The target is a DUF2095 domain-containing protein from Bacillota, possibly a single domain of it, and the starting design is a nanobody.

Target sequence: MKREELYDDLVRLLVRYGYPEEFGRAIATQLGTEKTMMRMLRYLRAARPASAEEIADEMLAICGEREMWQRKKASEYYSAKYYQMRYEGFGAPEDDPEE

Starting nanobody: EVQLVESGGGLVQPGGSLRLSCAASGRTSGIVFMAWYRQAPGKGRELVAGITKSGSTLYADSVKGRFTISRDNAKNTLYLQMNSLRPEDTAVYYCAALANLGGGGGGGGGPAAMYWGQGTLVTVSS

Predicted structure:
């Protein structure tokens, strides 16, 4: 699905549940990617959250998993570069995209 | 009904710091999420930082590591500590609160409303 369609779907669903549009936009914007927005939509469709706090906490959990995964990939990249430089003494490593 | 009043904006040089405050009053017991938004000239309003009732925080990528959101529950006051300010941080900063309306009922969905302050201007320029 296109990111824009997921964004619109997420905002519309939260408005249908009775939350302000600006809250829905904040949630969707913070998620930001197709994968995270699809996960949030799956959650919202499967369960009716009792409060905006539950919605915000789930969004933060989804974003936290994305951030942990990104940091793990970056850490693995830096660890590989450190090991390579220490063991082999190669020149400049490739740029690090996420730290 | 919730009323929000921001303060602490002003003119600051790049690299400087400011601390914004937002005093909440009225029916504040239902507040479950508070946030700072900003709107730069010619742009839409964007989330800067948020904090849940339980204290979990979130930040826009552009401010991570530079800004810190916090809350004093006893004073019903939200804070934003802004460090290492850049010209692109120039905007009107708005305090927002999402509050459960309580009492249930109503037509069709979760009973919550978003409340906004009038904003405080932050200008980062030499």
């Amino acid at each position: 699905m296109k990111r824009e369609e997921l964004y619109d779907d997420l905002v519309r669903l939260l408005v249908r549940y009775g939350y302000p549009e600006e809250f829905g936009r904040a949630i969707a914007t913070q998620l930001g990617t197709e994968k995270t927005m699809m996960r949030m939509l799956r959650y919202l469709r499967a369960a009716r959250p009792a409060s905006a706090e539950e919605i915000a906490d789930e969004m933060l959990a989804i974003c936290g998993e994305r951030e942990m995964w990104q940091r793990k990939k970056a850490s693995e990249y830096y660890s590989a570069k450190y090991y390579q430089m220490r063991y082999e003494g190669f020149g400049a490593p490739e740029d690090d995209p996420e730290e | 009904e919730v009323q929000l009043v921001e303060s602490g904006g002003g003119l600051v040089q790049p690299g400087g710091s400011l601390r914004l405050s937002c005093a909440a009053s009225g029916r504040t017991s239902g507040i479950v999420f508070m946030a700072w938004y900003r709107q730069a000239p010619g742009k839409g309003r964007e989330l800067v930082a948020g904090i849940t009732k339980s204290g979990s925080t979130l930040y826009a990528d552009s401010v991570k590591g530079r800004f810190t959101i916090s809350r004093d529950n006893a004073k019903n006051t939200l804070y934003l500590q802004m460090n290492s300010l850049r010209p692109e941080d120039t905007a009107v900063y708005y305090c927002a609160a999402l509050a459960n309306l309580g009492g249930g009922g109503g037509g069709g969905g979760g009973p919550a409303a978003m409340y906004w302050g009038q904003g405080t201007l932050v200008t980062v320029s030499s």

All structures and binding effects described here are computed predictions, not laboratory measurements. Residues are numbered sequentially along each chain, not by an antibody scheme.

The nanobody sits against a largely helical surface. Its CDR3 residues Leu98, Ala112 and Met114 together cover target Tyr19, Pro20, Glu22, Phe23 and Ala52, and Phe33 of CDR1 also meets target Phe23. In CDR2, Thr52 and Ser54 engage target Glu53, Leu58 rests on target Met59 and Leu60, and the Tyr59 backbone hydrogen-bonds to target Gln30. From the framework, Tyr37 touches target Ala26, Trp116 touches target Glu22, and Lys64 forms a salt bridge with target Glu67.

What does G108K do in CDR3, where binder Gly108 has no lasting contact with the target?

Result: Predicted binding is essentially unchanged, and the starting design stays. The lysine only grazes target Ala50, so its length and charge appear to find little use here.

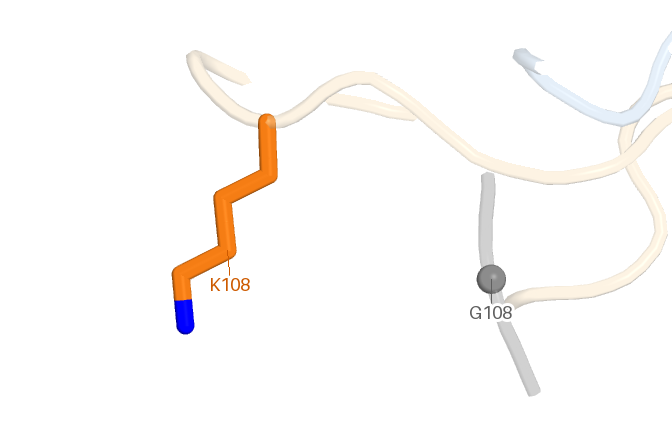
G108K, with the old binder laid onto the new pose, the old side chain gray and the new one orange; target residues, blue in close-ups, are too distant to be drawn. Only one of the repeated predictions is pictured each time, with dashes for its possible hydrogen bonds; the text follows the consensus of the predictions, so the two can differ.

Binder Gly110, also in CDR3, brushes target Tyr17, Gly18 and Tyr19. How does G110Q fare?

Result: The modelled interface holds about level, and the swap is not kept. Gln110 lightly touches target Gly18, Tyr19 and Ala50, while binder Val32 comes to rest on target Ala52 and Glu53. These added contacts bring no clear benefit.

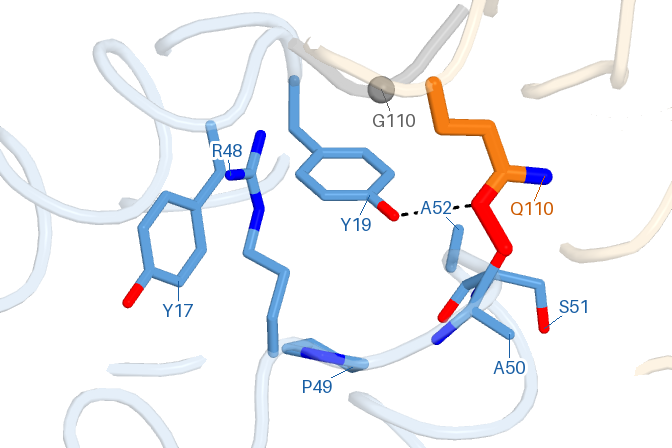
G110Q with target Tyr17, Tyr19 and the stretch from Arg48 to Ala52.

What about A113V, at a CDR3 alanine that just reaches target Pro20?

Result: Affinity is expected to stay much the same, so alanine remains. The valine has no steady partner on the target, which suggests that extra hydrophobic bulk goes unused at this position.

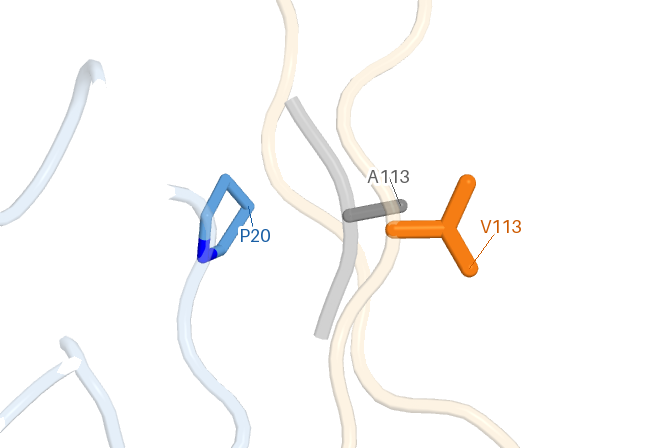
A113V beside target Pro20.

Binder Gly109 in CDR3 skims target Tyr17 and Arg48. What follows from G109S?

Result: The swap is predicted to leave binding about where it was, and it is not carried forward. Ser109 settles against target Ala50. Taken with the other glycine variants, this suggests that the flexible stretch tolerates side chains but contributes little through them.

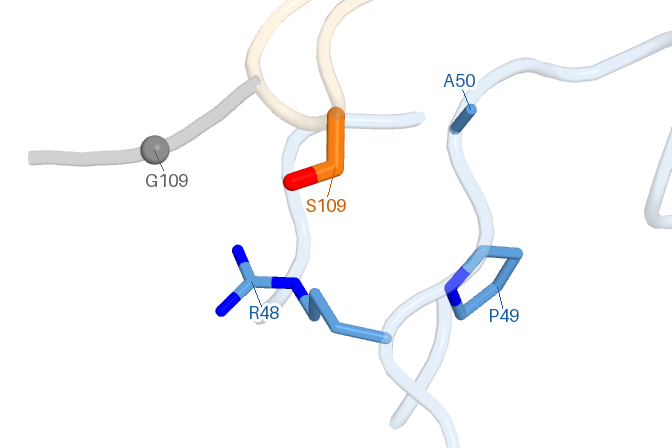
G109S with target Arg48, Pro49 and Ala50, the old binder laid onto the new pose.

How does L58T play out in CDR2, where binder Leu58 lies against target Met59 and Leu60?

Result: The modelled interface deteriorates, and leucine stays. The variant has no reliable placement on the target, so its contacts cannot be read. Threonine is shorter and more polar than leucine, and probably covers these hydrophobic side chains less well.

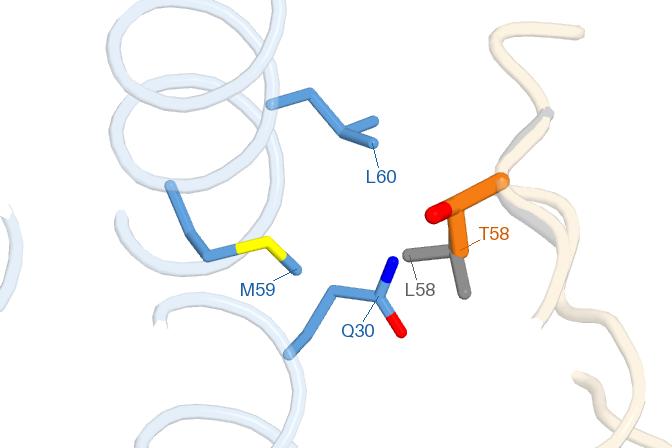
L58T laid onto the earlier design's pose, with target Gln30, Met59 and Leu60.

Binder Lys53 of CDR2 makes only glancing contact with target Glu53. What is the effect of K53T?

Result: This swap is predicted to impair binding and is dropped. No dependable pose emerges. The light contact alone does not explain the loss, but opposite charges attract at a distance, and the lysine may help hold the loop near the glutamate.

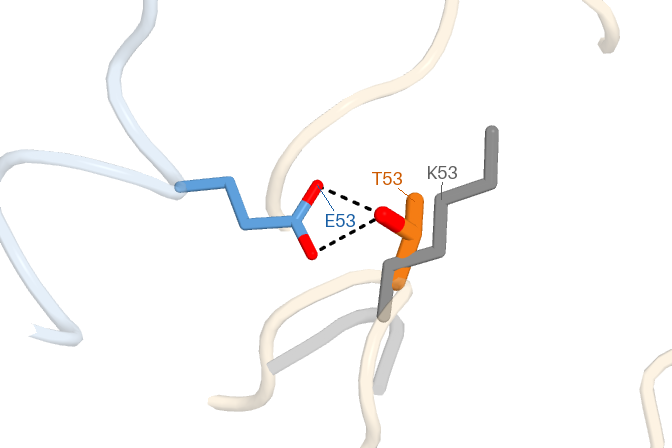
K53T beside target Glu53.

What happens with L58P, another swap of the CDR2 leucine that covers target Met59 and Leu60?

Result: Proline is expected to reduce affinity, leaving the starting design as the best design so far. Where this variant sits is uncertain. Proline may strain the local backbone, but it also shares threonine's short reach, so losing leucine's hydrophobic contact could account for both outcomes.

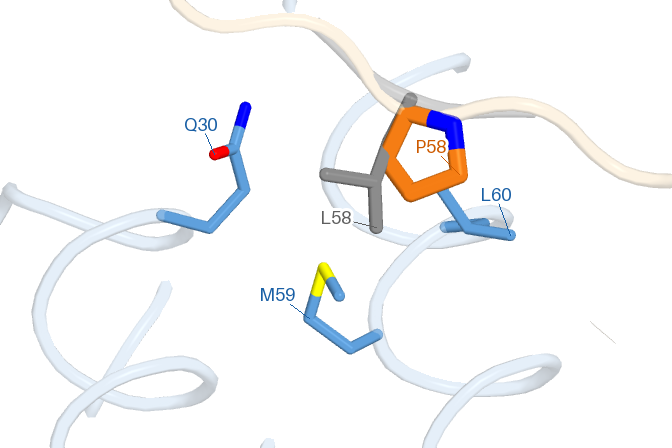
L58P laid onto the earlier design's pose, near target Gln30, Met59 and Leu60.

In CDR3, binder Leu98 contacts target Pro20, Phe23 and Ala52, and binder Met114 contacts target Pro20, Glu22 and Phe23. What does L98I/M114I do?

Result: The modelled interface improves, and this variant becomes the best design so far. Ile98 lies against target Phe23, Ile114 lies against target Pro20, and binder Pro111 gains a contact with target Gly18. Each isoleucine touches less of the target than its predecessor, so the benefit may come from stiffer, beta-branched side chains steadying the loop on this hydrophobic patch. Because the swaps come together, neither can be credited alone.

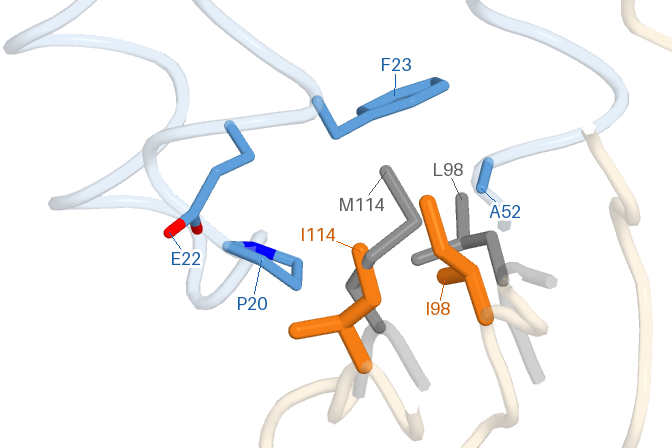
L98I/M114I with target Pro20, Glu22, Phe23 and Ala52.

With both isoleucines carried forward, what comes of S56F, at a CDR2 serine that grazes target Asp57 and Leu60?

Result: Phenylalanine is predicted to impair binding, so serine is retained. The model cannot place the variant with any certainty. A large, rigid ring may not fit here, and it would be a poor neighbour for the charged aspartate.

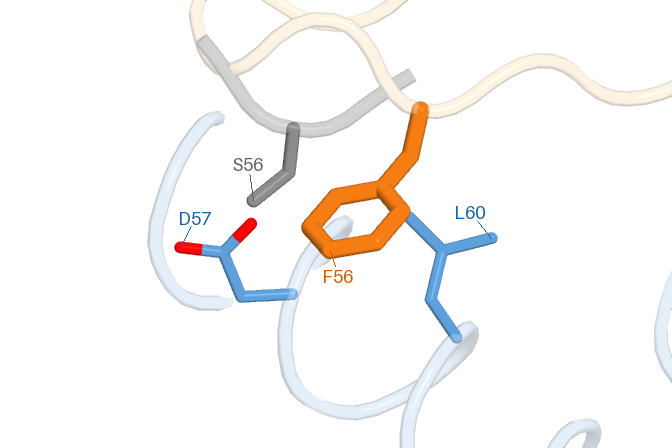
S56F with target Asp57 and Leu60.

Binder Asn100 in CDR3 lightly touches target Ser51. How does N100D compare?

Result: The swap is expected to enhance affinity and joins the best design so far. Asp100 nestles against target Ser51 and Ala52 and hydrogen-bonds to the backbone of target Ala52 and Glu53. These two residues lie at the start of a helix, where exposed backbone NH groups typically suit a carboxylate. That probably outweighs repulsion from the nearby side chain of target Glu53. Elsewhere, binder Val32, Phe33 and Thr52 gain contacts with target Glu53, Ala26 and Leu60, respectively, while the backbone of binder Ser54 loses its hydrogen bond to target Glu53.

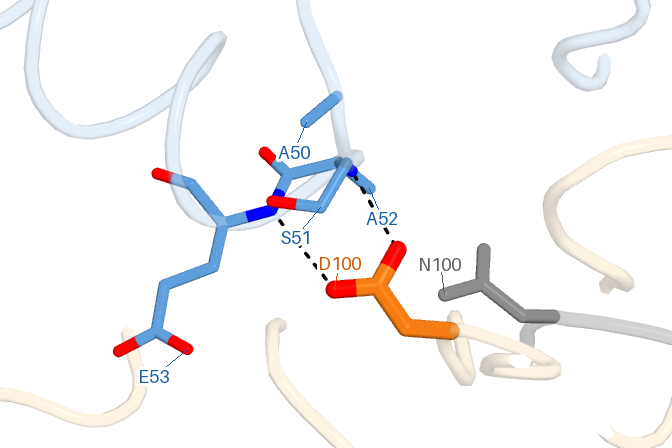
N100D with target Ala50, Ser51, Ala52 and Glu53.

Binder Val32 of CDR1 now rests on target Ala52 and Glu53. What does V32I change?

Result: The modelled interface deteriorates sharply, and valine is kept. The variant finds no convincing pose. Isoleucine is just one methylene group larger, which suggests that the space against this helix has little room to spare.

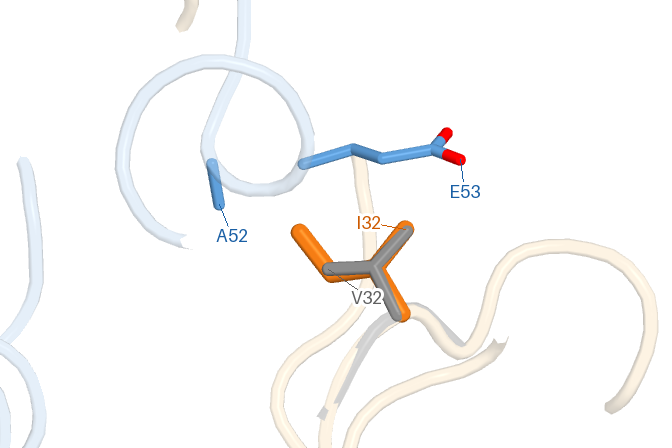
V32I laid onto the earlier design's pose, with target Ala52 and Glu53.

What happens with T52Y in CDR2, where binder Thr52 leans on target Leu60?

Result: Tyrosine is predicted to improve binding greatly, making this the best design so far. Tyr52 lies against target Gln30, Ala56, Met59 and Leu60 and hydrogen-bonds to the backbone of target Ala26. It appears to fill a groove between two helices that threonine cannot span, burying its ring while giving its hydroxyl a partner.

The surrounding contacts adjust. The backbone of binder Thr57 gains a hydrogen bond to target Gln30, and binder Leu58 picks up target Ala26 and Thr29. In exchange, binder Phe33 leaves target Phe23, binder Leu47 leaves target Ala26, and binder Tyr37 loses a hydrogen bond to the backbone of target Glu22.

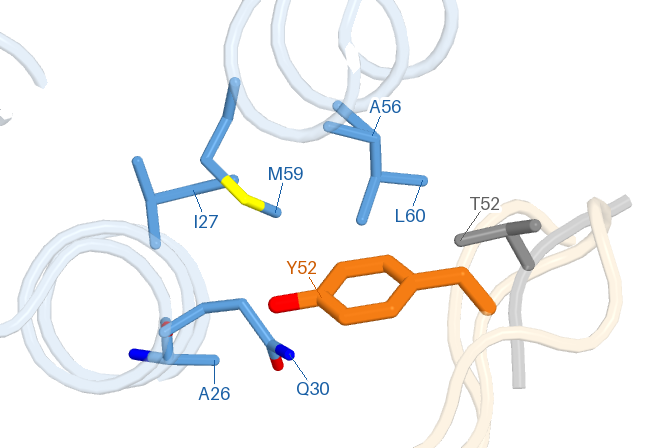
T52Y among target Ala26, Ile27, Gln30, Ala56, Met59 and Leu60.

Binder Tyr52 reaches from target Leu60 across to Ala26 and Gln30, and binder Ser56 also contacts target Leu60. How does the CDR2 pair Y52T/S56T fare?

Result: Together the swaps are expected to reduce affinity substantially, and neither is adopted. Both threonines touch target Leu60, but the tyrosine's other contacts vanish and the pose shifts. Binder Thr57 loses its backbone hydrogen bond to target Gln30, and binder Leu58 parts from target Ala26 and Thr29. Given the effect of T52Y alone, removing the tyrosine is the likely main cause, though the share due to S56T is unknown.

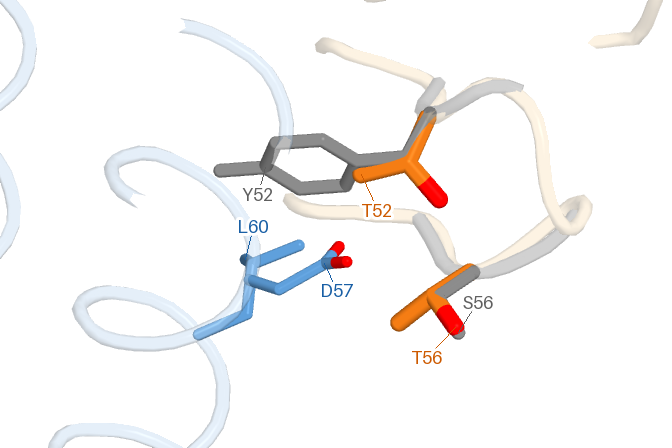
Y52T/S56T with target Asp57 and Leu60, the old binder laid onto the new pose.

What about V32E, at the CDR1 valine that sits against target Ala52 and Glu53?

Result: Glutamate is predicted to impair binding severely, and Val32 stays. No trustworthy arrangement of the complex results. Repulsion from target Glu53 may contribute, but uncharged isoleucine also fares badly here, so size is a plausible common cause.

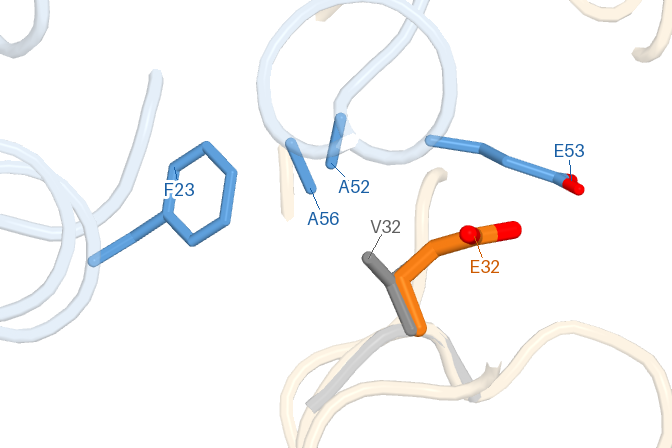
V32E laid onto the earlier design's pose, with target Phe23, Ala52, Glu53 and Ala56.

Binder Asp100 in CDR3 touches target Ser51 and Ala52 and hydrogen-bonds to the backbone of target Ala52 and Glu53, close to the latter's negative charge. What does D100R do?

Result: The modelled interface deteriorates markedly, so aspartate remains. The variant's position on the target is unresolved. Arginine might seem a natural partner for target Glu53, but its side chain is much longer and cannot accept hydrogen bonds from backbone NH groups. Fitting the end of the helix seems to matter more than complementing the nearby charge.

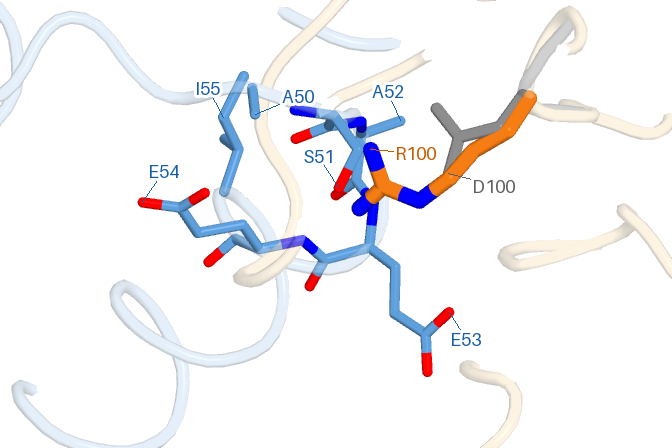
D100R laid onto the earlier design's pose, with target residues Ala50 through Ile55.

Binder Phe33 of CDR1 lies against target Ala26. What is the effect of F33V?

Result: Valine is expected to reduce affinity considerably, and the swap is discarded. The model offers no firm pose. Removing the ring may leave a cavity over the small alanine or deprive neighbouring binder side chains of support.

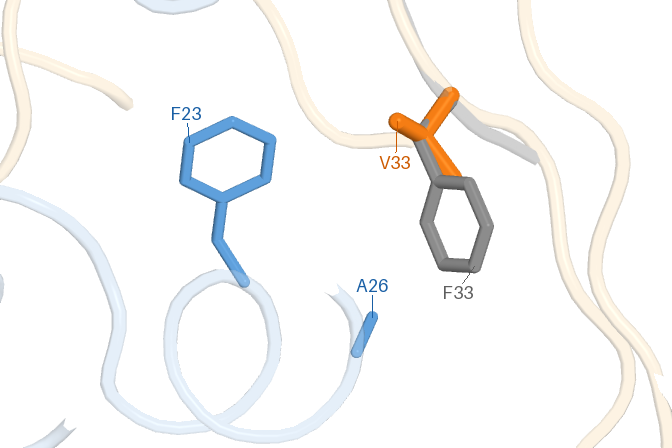
F33V laid onto the earlier design's pose, with target Phe23 and Ala26.

Which design comes out best overall?

It is the nanobody carrying T52Y/L98I/N100D/M114I. It is predicted to bind far better than the starting design, and its modelled interface is well defined.

Final sequence: EVQLVESGGGLVQPGGSLRLSCAASGRTSGIVFMAWYRQAPGKGRELVAGIYKSGSTLYADSVKGRFTISRDNAKNTLYLQMNSLRPEDTAVYYCAAIADLGGGGGGGGGPAAIYWGQGTLVTVSS

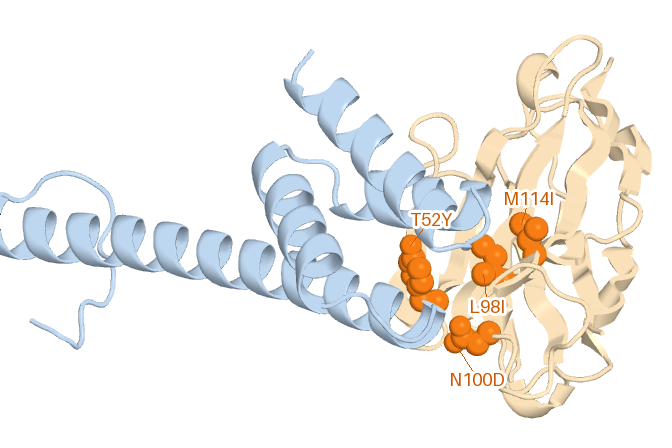
The whole final complex, with the target pale blue, the binder pale orange and the side chains of T52Y/L98I/N100D/M114I as orange spheres.

What does this target want from a binder?

The predictions favor a tyrosine at binder position 52, with its ring among target Gln30, Ala56, Met59 and Leu60 and a hydrogen bond to the backbone of target Ala26. At binder position 100 they favor aspartate, a short hydrogen-bond acceptor for the backbone of target Ala52 and Glu53. Isoleucines at binder positions 98 and 114, tested only as a pair, suit the patch around target Pro20, Glu22 and Phe23.

Around these, the predictions favor keeping the binder's compact Val32, aromatic Phe33, small Ser56 and hydrophobic Leu58, along with Lys53, which forms a salt bridge with target Glu53 in the final model. They argue against larger or acidic side chains at binder position 32, a bulky ring at 56, arginine at 100, shorter side chains at 33, 52 or 58, and loss of the positive charge at 53. The swaps tried at binder positions 108 to 110 and 113 make little difference to predicted binding.